# Nanobody variants against a bacterial inorganic diphosphatase

The nanobody covers a helical stretch of a bacterial inorganic diphosphatase, along with the strand that follows it and nearby loops. This surface combines exposed aromatic and methionine side chains with charged residues and backbone groups open to hydrogen bonding.

Target sequence: MKPDLTSFLGQTVRVIVDRPLGSVHPRHADLVYPVNYGEVPGTVSGDGQPIDAYLLGWDVPMSGAEGVATAVIVRLDDREDKLAVVPPGSHWPDEEIMKAVWFQERYFRVRLLR

Starting nanobody sequence: QVQLVESGGGLVQPGGSLRLSCAASGFDVEEYQMYWVRQPPGKGLEWVSGIFPERGFKIYADSVEGRFTIIRDNDKKMVYLQMTSLKTEDTAVYYCAKGDGGYSEDESFYEGQGTQVTVSS

Here is the predicted structure of the unmutated complex.
Amino acid sequence: MKPDLTSFLGQTVRVIVDRPLGSVHPRHADLVYPVNYGEVPGTVSGDGQPIDAYLLGWDVPMSGAEGVATAVIVRLDDREDKLAVVPPGSHWPDEEIMKAVWFQERYFRVRLLR
Amino acid sequence: QVQLVESGGGLVQPGGSLRLSCAASGFDVEEYQMYWVRQPPGKGLEWVSGIFPERGFKIYADSVEGRFTIIRDNDKKMVYLQMTSLKTEDTAVYYCAKGDGGYSEDESFYEGQGTQVTVSS
Repeated sequence: MKPDLTSFLGQTVRVIVDRPLGSVHPRHADLVYPVNYGEVPGTVSGDGQPIDAYLLGWDVPMSGAEGVATAVIVRLDDREDKLAVVPPGSHWPDEEIMKAVWFQERYFRVRLLR
Repeated sequence: QVQLVESGGGLVQPGGSLRLSCAASGFDVEEYQMYWVRQPPGKGLEWVSGIFPERGFKIYADSVEGRFTIIRDNDKKMVYLQMTSLKTEDTAVYYCAKGDGGYSEDESFYEGQGTQVTVSS
């Protein structure tokens, strides 16, 4: 029942941040967010909530941003896939995306789709 | 049944090298994120290095980048951590881990005993 997020690839999306860069996960005090993390309003993911997205390339805490959805982070062992959203015109090779999201995604069975 | 068995630790002097091994059984290592974490004496777990599925992109903690290399051998179901230029702060028990099932309550990620690395003069 997971939606296909590949339709977002290349599109400009708005992300509302609910885990600003530097914040601590509410249930895992040892998990600090090194990037801004939030959701894409008006969307529905596999758990019925808006799609979560990483804002990569903004190096300060943000309340939100618009960017280009450059990759889908597919979690094979979870009901929610995620988007990687980057500033327009920025260059983000797969390795850099994977490194930026490793702090959270290492716990999941993950593939990156472009 | 999934199992991860770490080996290859030992006592080395600063500047020395070791190669840690992680023998996997019950799954194909190229299908999962595989990574090393370590626990220094009296401290919490910290991640060290990881390798992504299939294409095998590698990542490293800043503290080890340039000194450690993660290696995956899909046919032998092995993951290695080649450590060079070892420092006393690398002293820790090293564990191999598989990305599966999301956040745990921390006990299920580290099934083996780990392998002790001690860097001392």

All structures and outcomes here come from computational prediction, and real binding may differ.

In the starting design, binder residues Q33, Y35, W47, F52 and I59 surround the target's W102. Binder R55 and F57 lie near target D94, binder E31 and Y32 meet target R109, and the binder loop from D100 to Y103 runs past target Y107. Each step edits the binder and is compared with the working design, the best variant up to that point.

## 1. E54→A + G99→K

Think of E54→A + G99→K as a large downgrade to predicted binding. Beforehand, binder E54 only grazes target R111, while G99 sits lightly against target D77 and the stretch from R106 to R109. The variant cannot be placed reliably on the target. A long, positive lysine may fit poorly so near the target's arginines, but its effect cannot be separated from that of the alanine. Neither edit is kept.

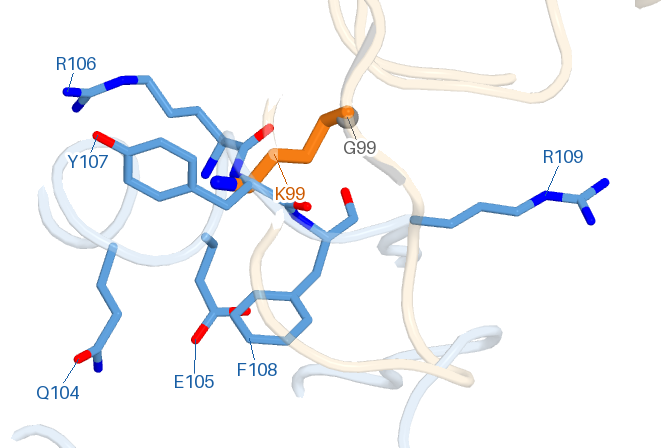
G99→K, with the variant laid onto the earlier pose, shows the old residue in gray, the new one in orange and target Q104 through R109 in blue. Here and below, any dashes link polar atoms that lie close in one sampled model; only those that persist from model to model count as bonds in the text.

## 2. Q33→A + P53→Y

After Q33→A + P53→Y, the binder is predicted to hold the target far more loosely than the working design does. Binder Q33 rests against target W102 and V110 and hydrogen-bonds to the backbone of E105 and F108, whereas P53 just brushes target V110. No dependable complex emerges for the variant. Alanine cannot make those hydrogen bonds, and tyrosine adds considerable bulk, so either could be responsible. Both are dropped.

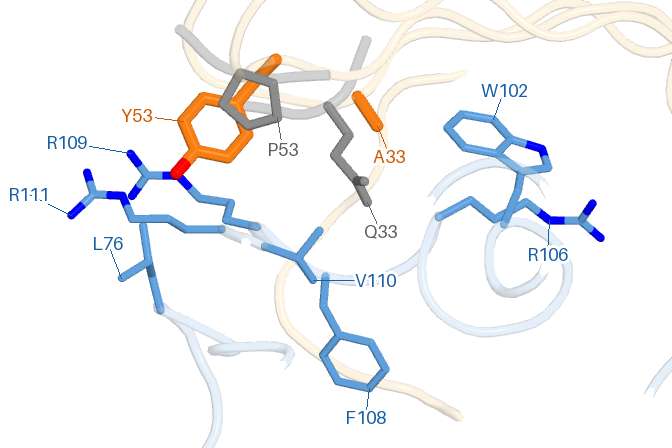
Q33→A + P53→Y is shown beside target W102, F108, V110 and R111.

## 3. G102→E

The modelled interface after G102→E is much less stable. Binder G102 shares a backbone hydrogen bond with target Y107, and with glutamate the binding arrangement becomes uncertain. The loop may need glycine's small size or flexibility to bring its backbone this close. G102 stays.

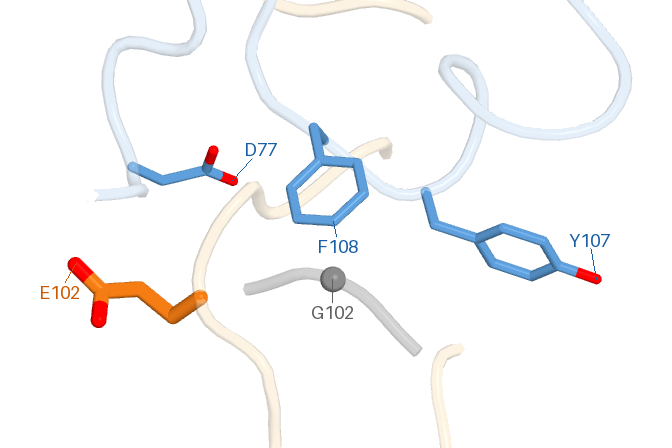
G102→E is laid onto the earlier pose near target D77, Y107 and F108.

## 4. G99→R

Predicted binding after G99→R is far weaker. Binder G99 lies close to target R106 through R109, and the arginine variant finds no convincing fit. Together with step 1, this suggests that a long, positive side chain is unwelcome here, through crowding, repulsion or both. The edit is discarded.

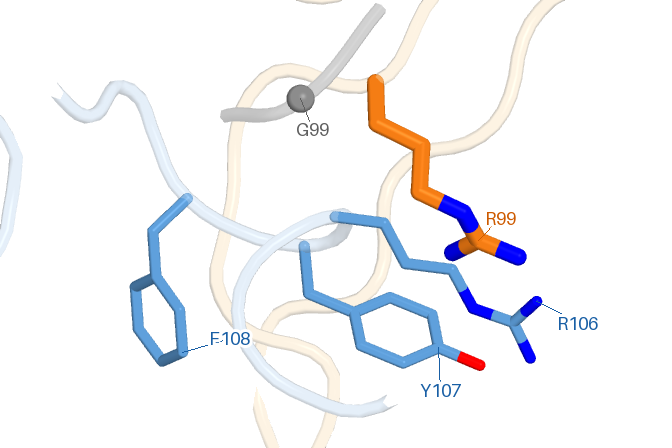
G99→R appears next to target R106, Y107 and F108.

## 5. Q33→N + R55→G

Following Q33→N + R55→G, the computed complex is much less stable, and its geometry is unresolved. Asparagine retains the amide of binder Q33 but may be too short to reach the backbone of target E105 and F108. Glycine removes the salt bridge from binder R55 to target D94 and could loosen its own loop. This step does not distinguish these effects, and the working design is unchanged.

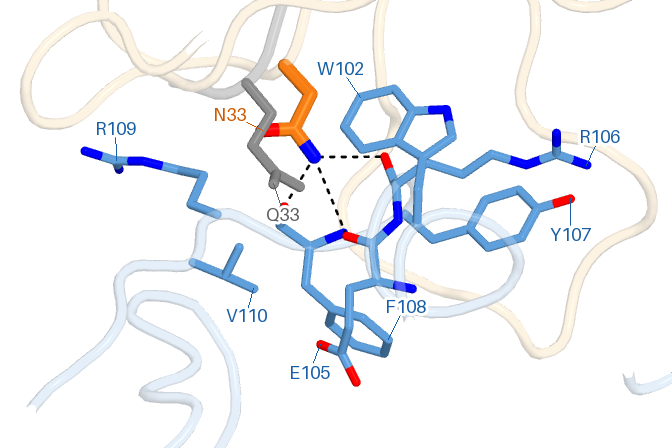
Q33→N is shown with target W102 and E105 through V110.

## 6. R55→L + F109→P

Under R55→L + F109→P, predicted affinity hardly moves. Binder L55 gives up the salt bridge to target D94 and finds no lasting contact in its place. Binder position 109 makes no consistent contact as either phenylalanine or proline. The salt bridge therefore looks dispensable, although the pair offers no advantage and is not carried forward.

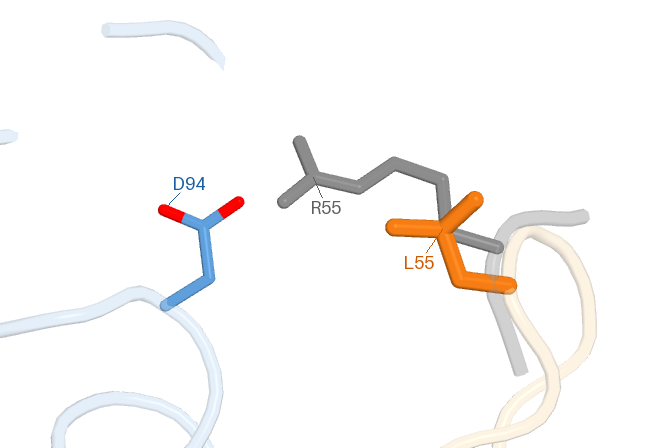
R55→L is drawn with target D94.

## 7. Y32→R

Think of Y32→R as a major downgrade to expected binding. Binder Y32 lies against target R109, and the variant has no well-defined position on the target. An aromatic ring is a good partner for arginine's flat, positive end, whereas another arginine probably repels it. Y32 is retained.

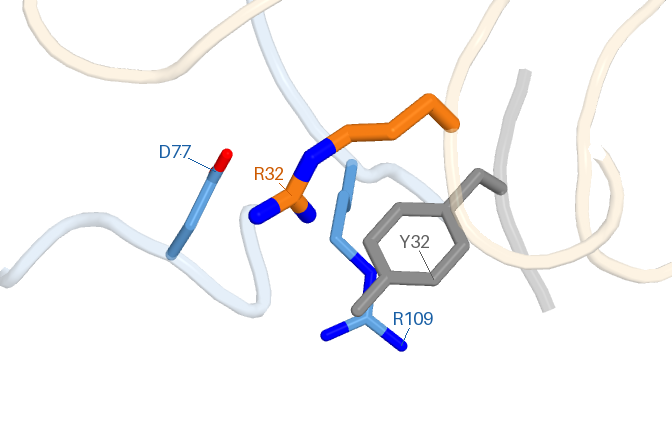
Y32→R appears beside target D77 and R109.

## 8. D100→E

After D100→E, the binder is expected to hold on about as tightly as the working design does. The longer side chain ends the close approach between the negative charges of binder D100 and target D77, and the backbone hydrogen bond to target Y107 persists. That repulsion seems to cost little. The working design keeps D100.

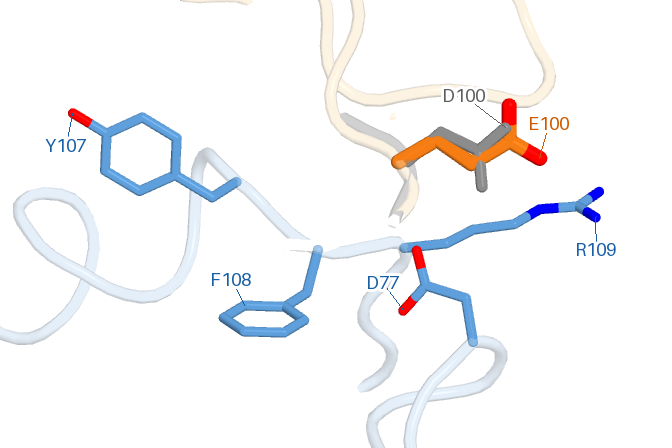
D100→E is shown among target D77, Y107, F108 and R109.

## 9. G99→P

The predicted interface after G99→P is plausibly as stable as before. Proline turns glycine's glancing contacts into packing against target Y107, F108 and R109, and the binder shifts. Binder W47 gains contact with target K99, and I59 with target E95 and M98. Meanwhile, binder Q33 loses its contacts with target W102 and V110 and its hydrogen bond to the E105 backbone. A compact, uncharged residue apparently fits, with gains and losses that may cancel. The edit is not adopted.

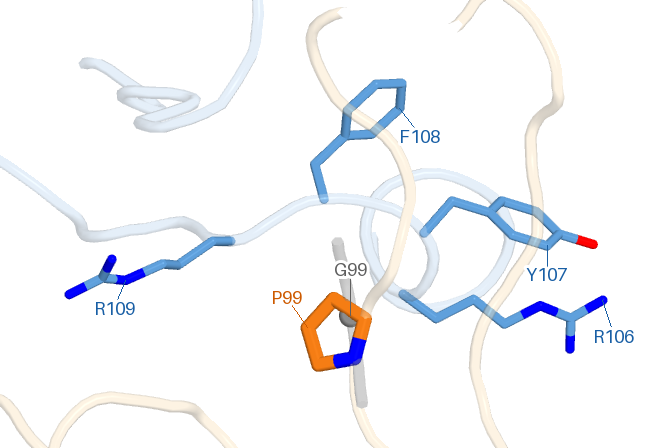
G99→P is drawn alongside target R106 through R109.

## 10. K58→H

Computed binding after K58→H is far weaker. Binder K58 has no persistent contact with the target, yet the histidine variant lacks a reliable binding mode. The contacts do not explain this result. K58 stays.

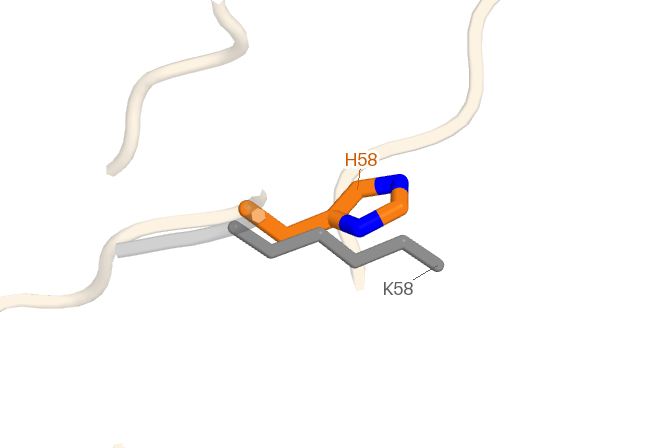
K58→H is shown with no target residue near enough to draw.

## 11. Q33→W + Y103→W

Following Q33→W + Y103→W, the complex is predicted to be much less stable, with no clear arrangement of the partners. Binder Y103 nestles among target H28, L31, Q104 and Y107 and hydrogen-bonds to Q104, while binder Q33 bonds to the target backbone beside W102. Tryptophan is larger than either and has different polar groups, so both sites could suffer. Neither edit is retained.

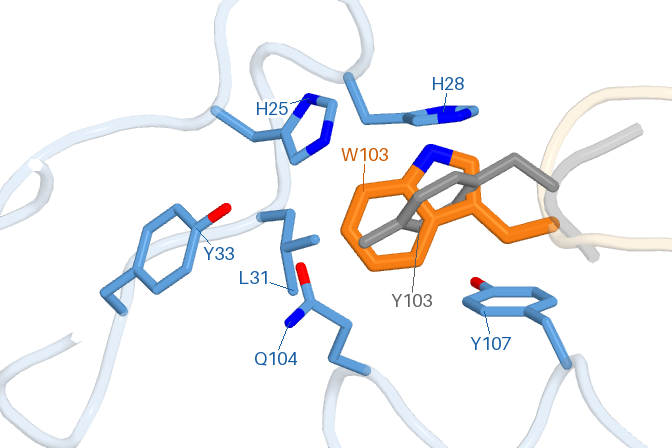
Y103→W appears among target H25, H28, L31, Y33, Q104 and Y107.

## 12. G102→H

Under G102→H, modelled affinity moves sharply downward. The variant cannot be positioned with any certainty, leaving the backbone bond to target Y107 in doubt. Histidine and glutamate differ in charge but fare alike, which points to a need for glycine's size or backbone freedom. The edit is dropped.

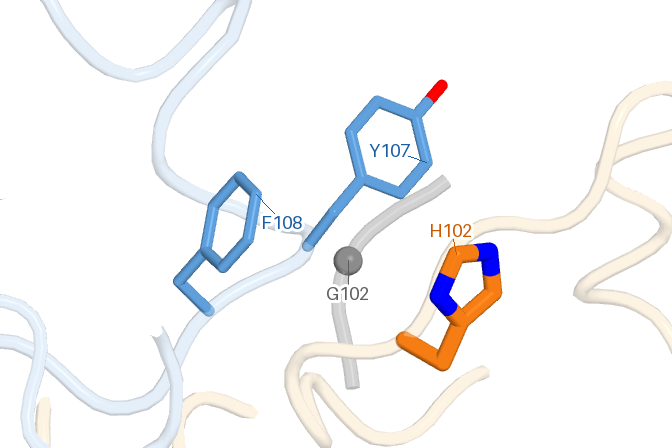
G102→H is shown next to target Y107 and F108.

## 13. R55→Y

Think of R55→Y as a neutral edit for predicted binding. Tyrosine only skims target D94, where arginine forms a salt bridge, and the bridge from binder E65 to target K99 also disappears. As in step 6, such charge pairs seem to contribute little, perhaps because water competes for them. The starting sequence remains the working design.

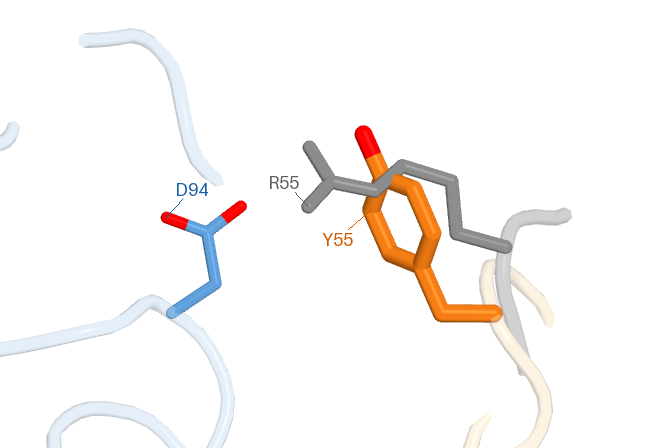
R55→Y is drawn beside target D94.

## 14. F52→M

After F52→M, the binder is predicted to hold on far more tightly than the working design does. Like phenylalanine, methionine lies against target M98 and W102. Elsewhere, target K99 gains contact with binder W47 and a hydrogen bond to the backbone of binder Y60, while binder E31 loses its salt bridge to target R109. A slimmer, flexible hydrophobic side chain may let the neighbouring surface settle better against the helix. This variant becomes the working design.

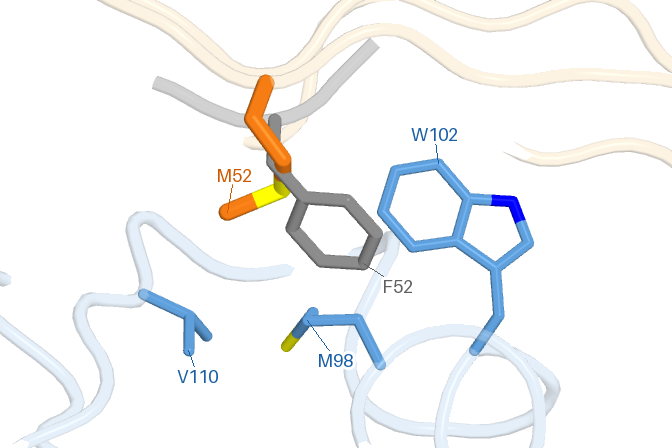
F52→M is shown with target M98, W102 and V110.

## 15. I59→W

The computed interface after I59→W is much less stable. Binder I59 fits against target K99 and W102, and no trustworthy placement emerges with tryptophan. The large ring probably crowds the helix where isoleucine's compact shape suits it. The working design keeps I59.

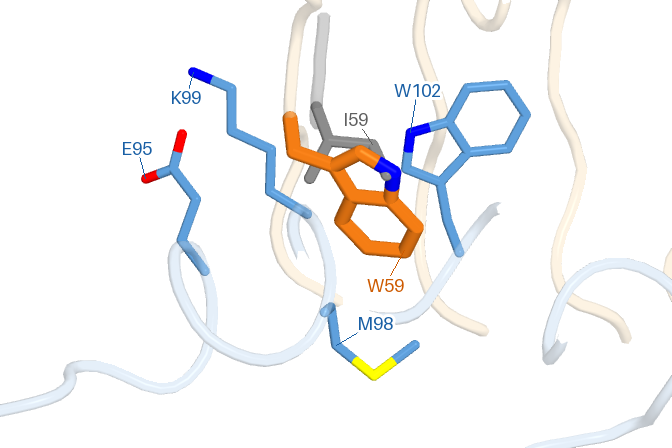
I59→W appears beside target E95, M98, K99 and W102.

## 16. P53→V + D106→Y

Predicted binding after P53→V + D106→Y is stronger. Neither original residue touches the target consistently in the working design. Binder V53 now meets target R111, and binder Y106 lies against target H28 and L31, so both add nonpolar surface to the interface.

The binder also shifts. Its E31 regains the salt bridge to target R109, its Q33 reaches target R106, and its M52 reaches target K99. In exchange, Q33 loses its packing and hydrogen bond with target V110, and binder W47 leaves K99. Neither edit can be credited alone, and both join M52 in the working design.

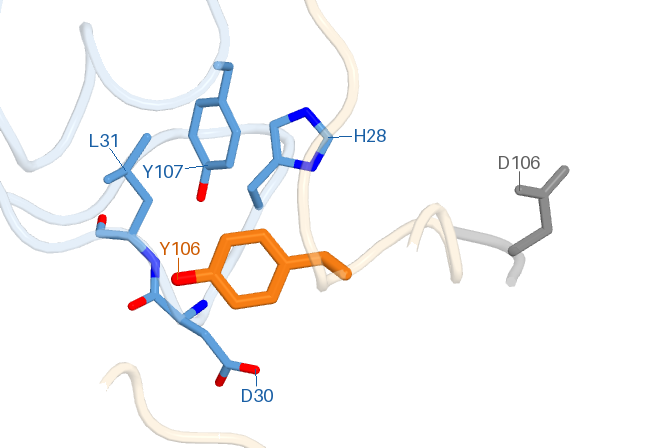
D106→Y is shown near target H28, D30, L31 and Y107, with the old binder laid onto the new pose.

## 17. Q33→L

Following Q33→L, the modelled complex is far less stable and has no settled geometry. In the working design, binder Q33 touches target W102 and R106 and hydrogen-bonds to the E105 backbone. Leucine is similar in size but has no amide. This single edit suggests that the polar group matters, consistent with the paired edits that put alanine, asparagine or tryptophan here. Q33 is retained.

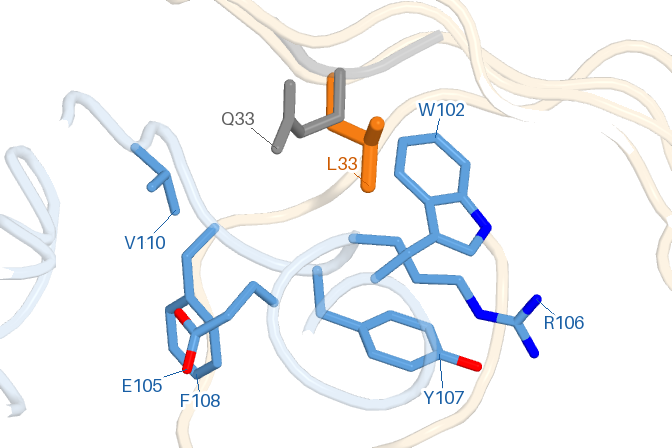
Q33→L is drawn with target W102, E105 through F108, and V110.

## 18. G101→Q

Under G101→Q, predicted affinity moves upward. In the working design, binder G101 shares a backbone hydrogen bond with target Y107. Glutamine instead bonds to the backbone of target D77 and rests against D77 and F108, while binder W47 loses contact with target R106. A neutral polar side chain plausibly suits this acidic loop because it can hydrogen-bond without adding negative charge. The edit is kept.

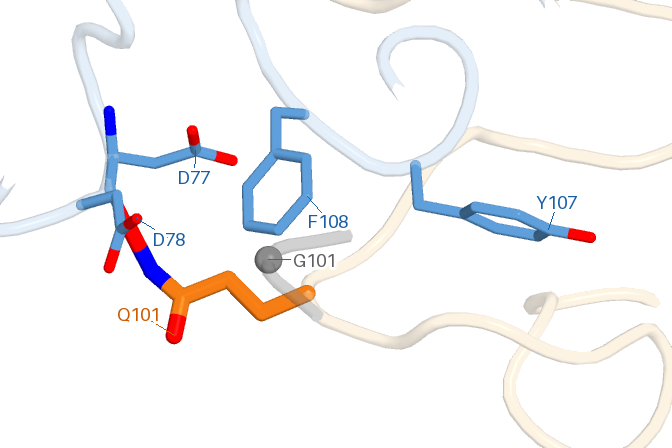
G101→Q appears among target D77, D78, Y107 and F108.

## The final design

The best design of the series carries F52→M + P53→V + G101→Q + D106→Y and is predicted to bind far more strongly than the start.

Final nanobody sequence: QVQLVESGGGLVQPGGSLRLSCAASGFDVEEYQMYWVRQPPGKGLEWVSGIMVERGFKIYADSVEGRFTIIRDNDKKMVYLQMTSLKTEDTAVYYCAKGDQGYSEYESFYEGQGTQVTVSS

Its interface is modelled with confidence and still centres on target W102. Binder E54 now lies against target M98, R111 and L112 and hydrogen-bonds to the L112 backbone. Binder V53, G102, Y103 and Y106 are not among the steady contacts of this last model, so their direct roles are less certain.

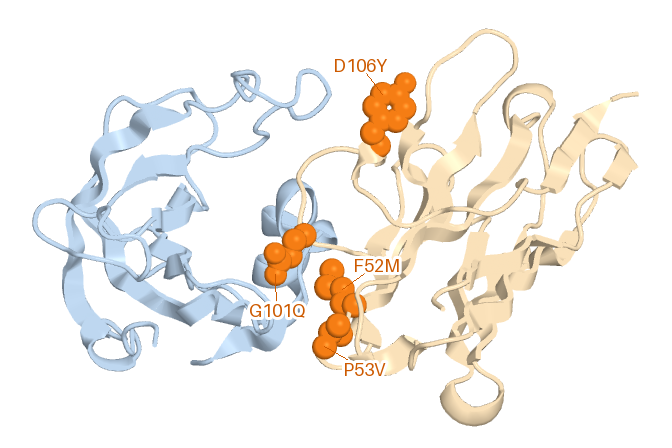
The final complex shows the target in pale blue and the binder in pale orange, with side chains that differ from the start as orange spheres.

## What this target wants from a binder

The predictions favor a closely fitted hydrophobic surface over target M98, K99 and W102. Aromatic residues at binder positions 35, 47 and 57 supply it, together with methionine at 52 and isoleucine at 59. Larger is not necessarily better here, since methionine outranks phenylalanine at 52 and isoleucine outranks tryptophan at 59.

Around that core, they favor hydrogen bonds to the target backbone, from glutamines at binder positions 33 and 101 and from the main chain at 100, where aspartate and glutamate serve alike. They also favor tyrosine at binder position 32 facing target R109, glycine at 102, and the combination of valine at 53 with tyrosine at 106. Binder position 55 appears tolerant of losing its salt bridge.

The predictions argue against replacing binder Q33, adding a side chain at 102, or placing long, positive residues at 32 or 99 near the target's arginines. They also disfavor histidine at 58, so a position without a steady target contact is not automatically free to change.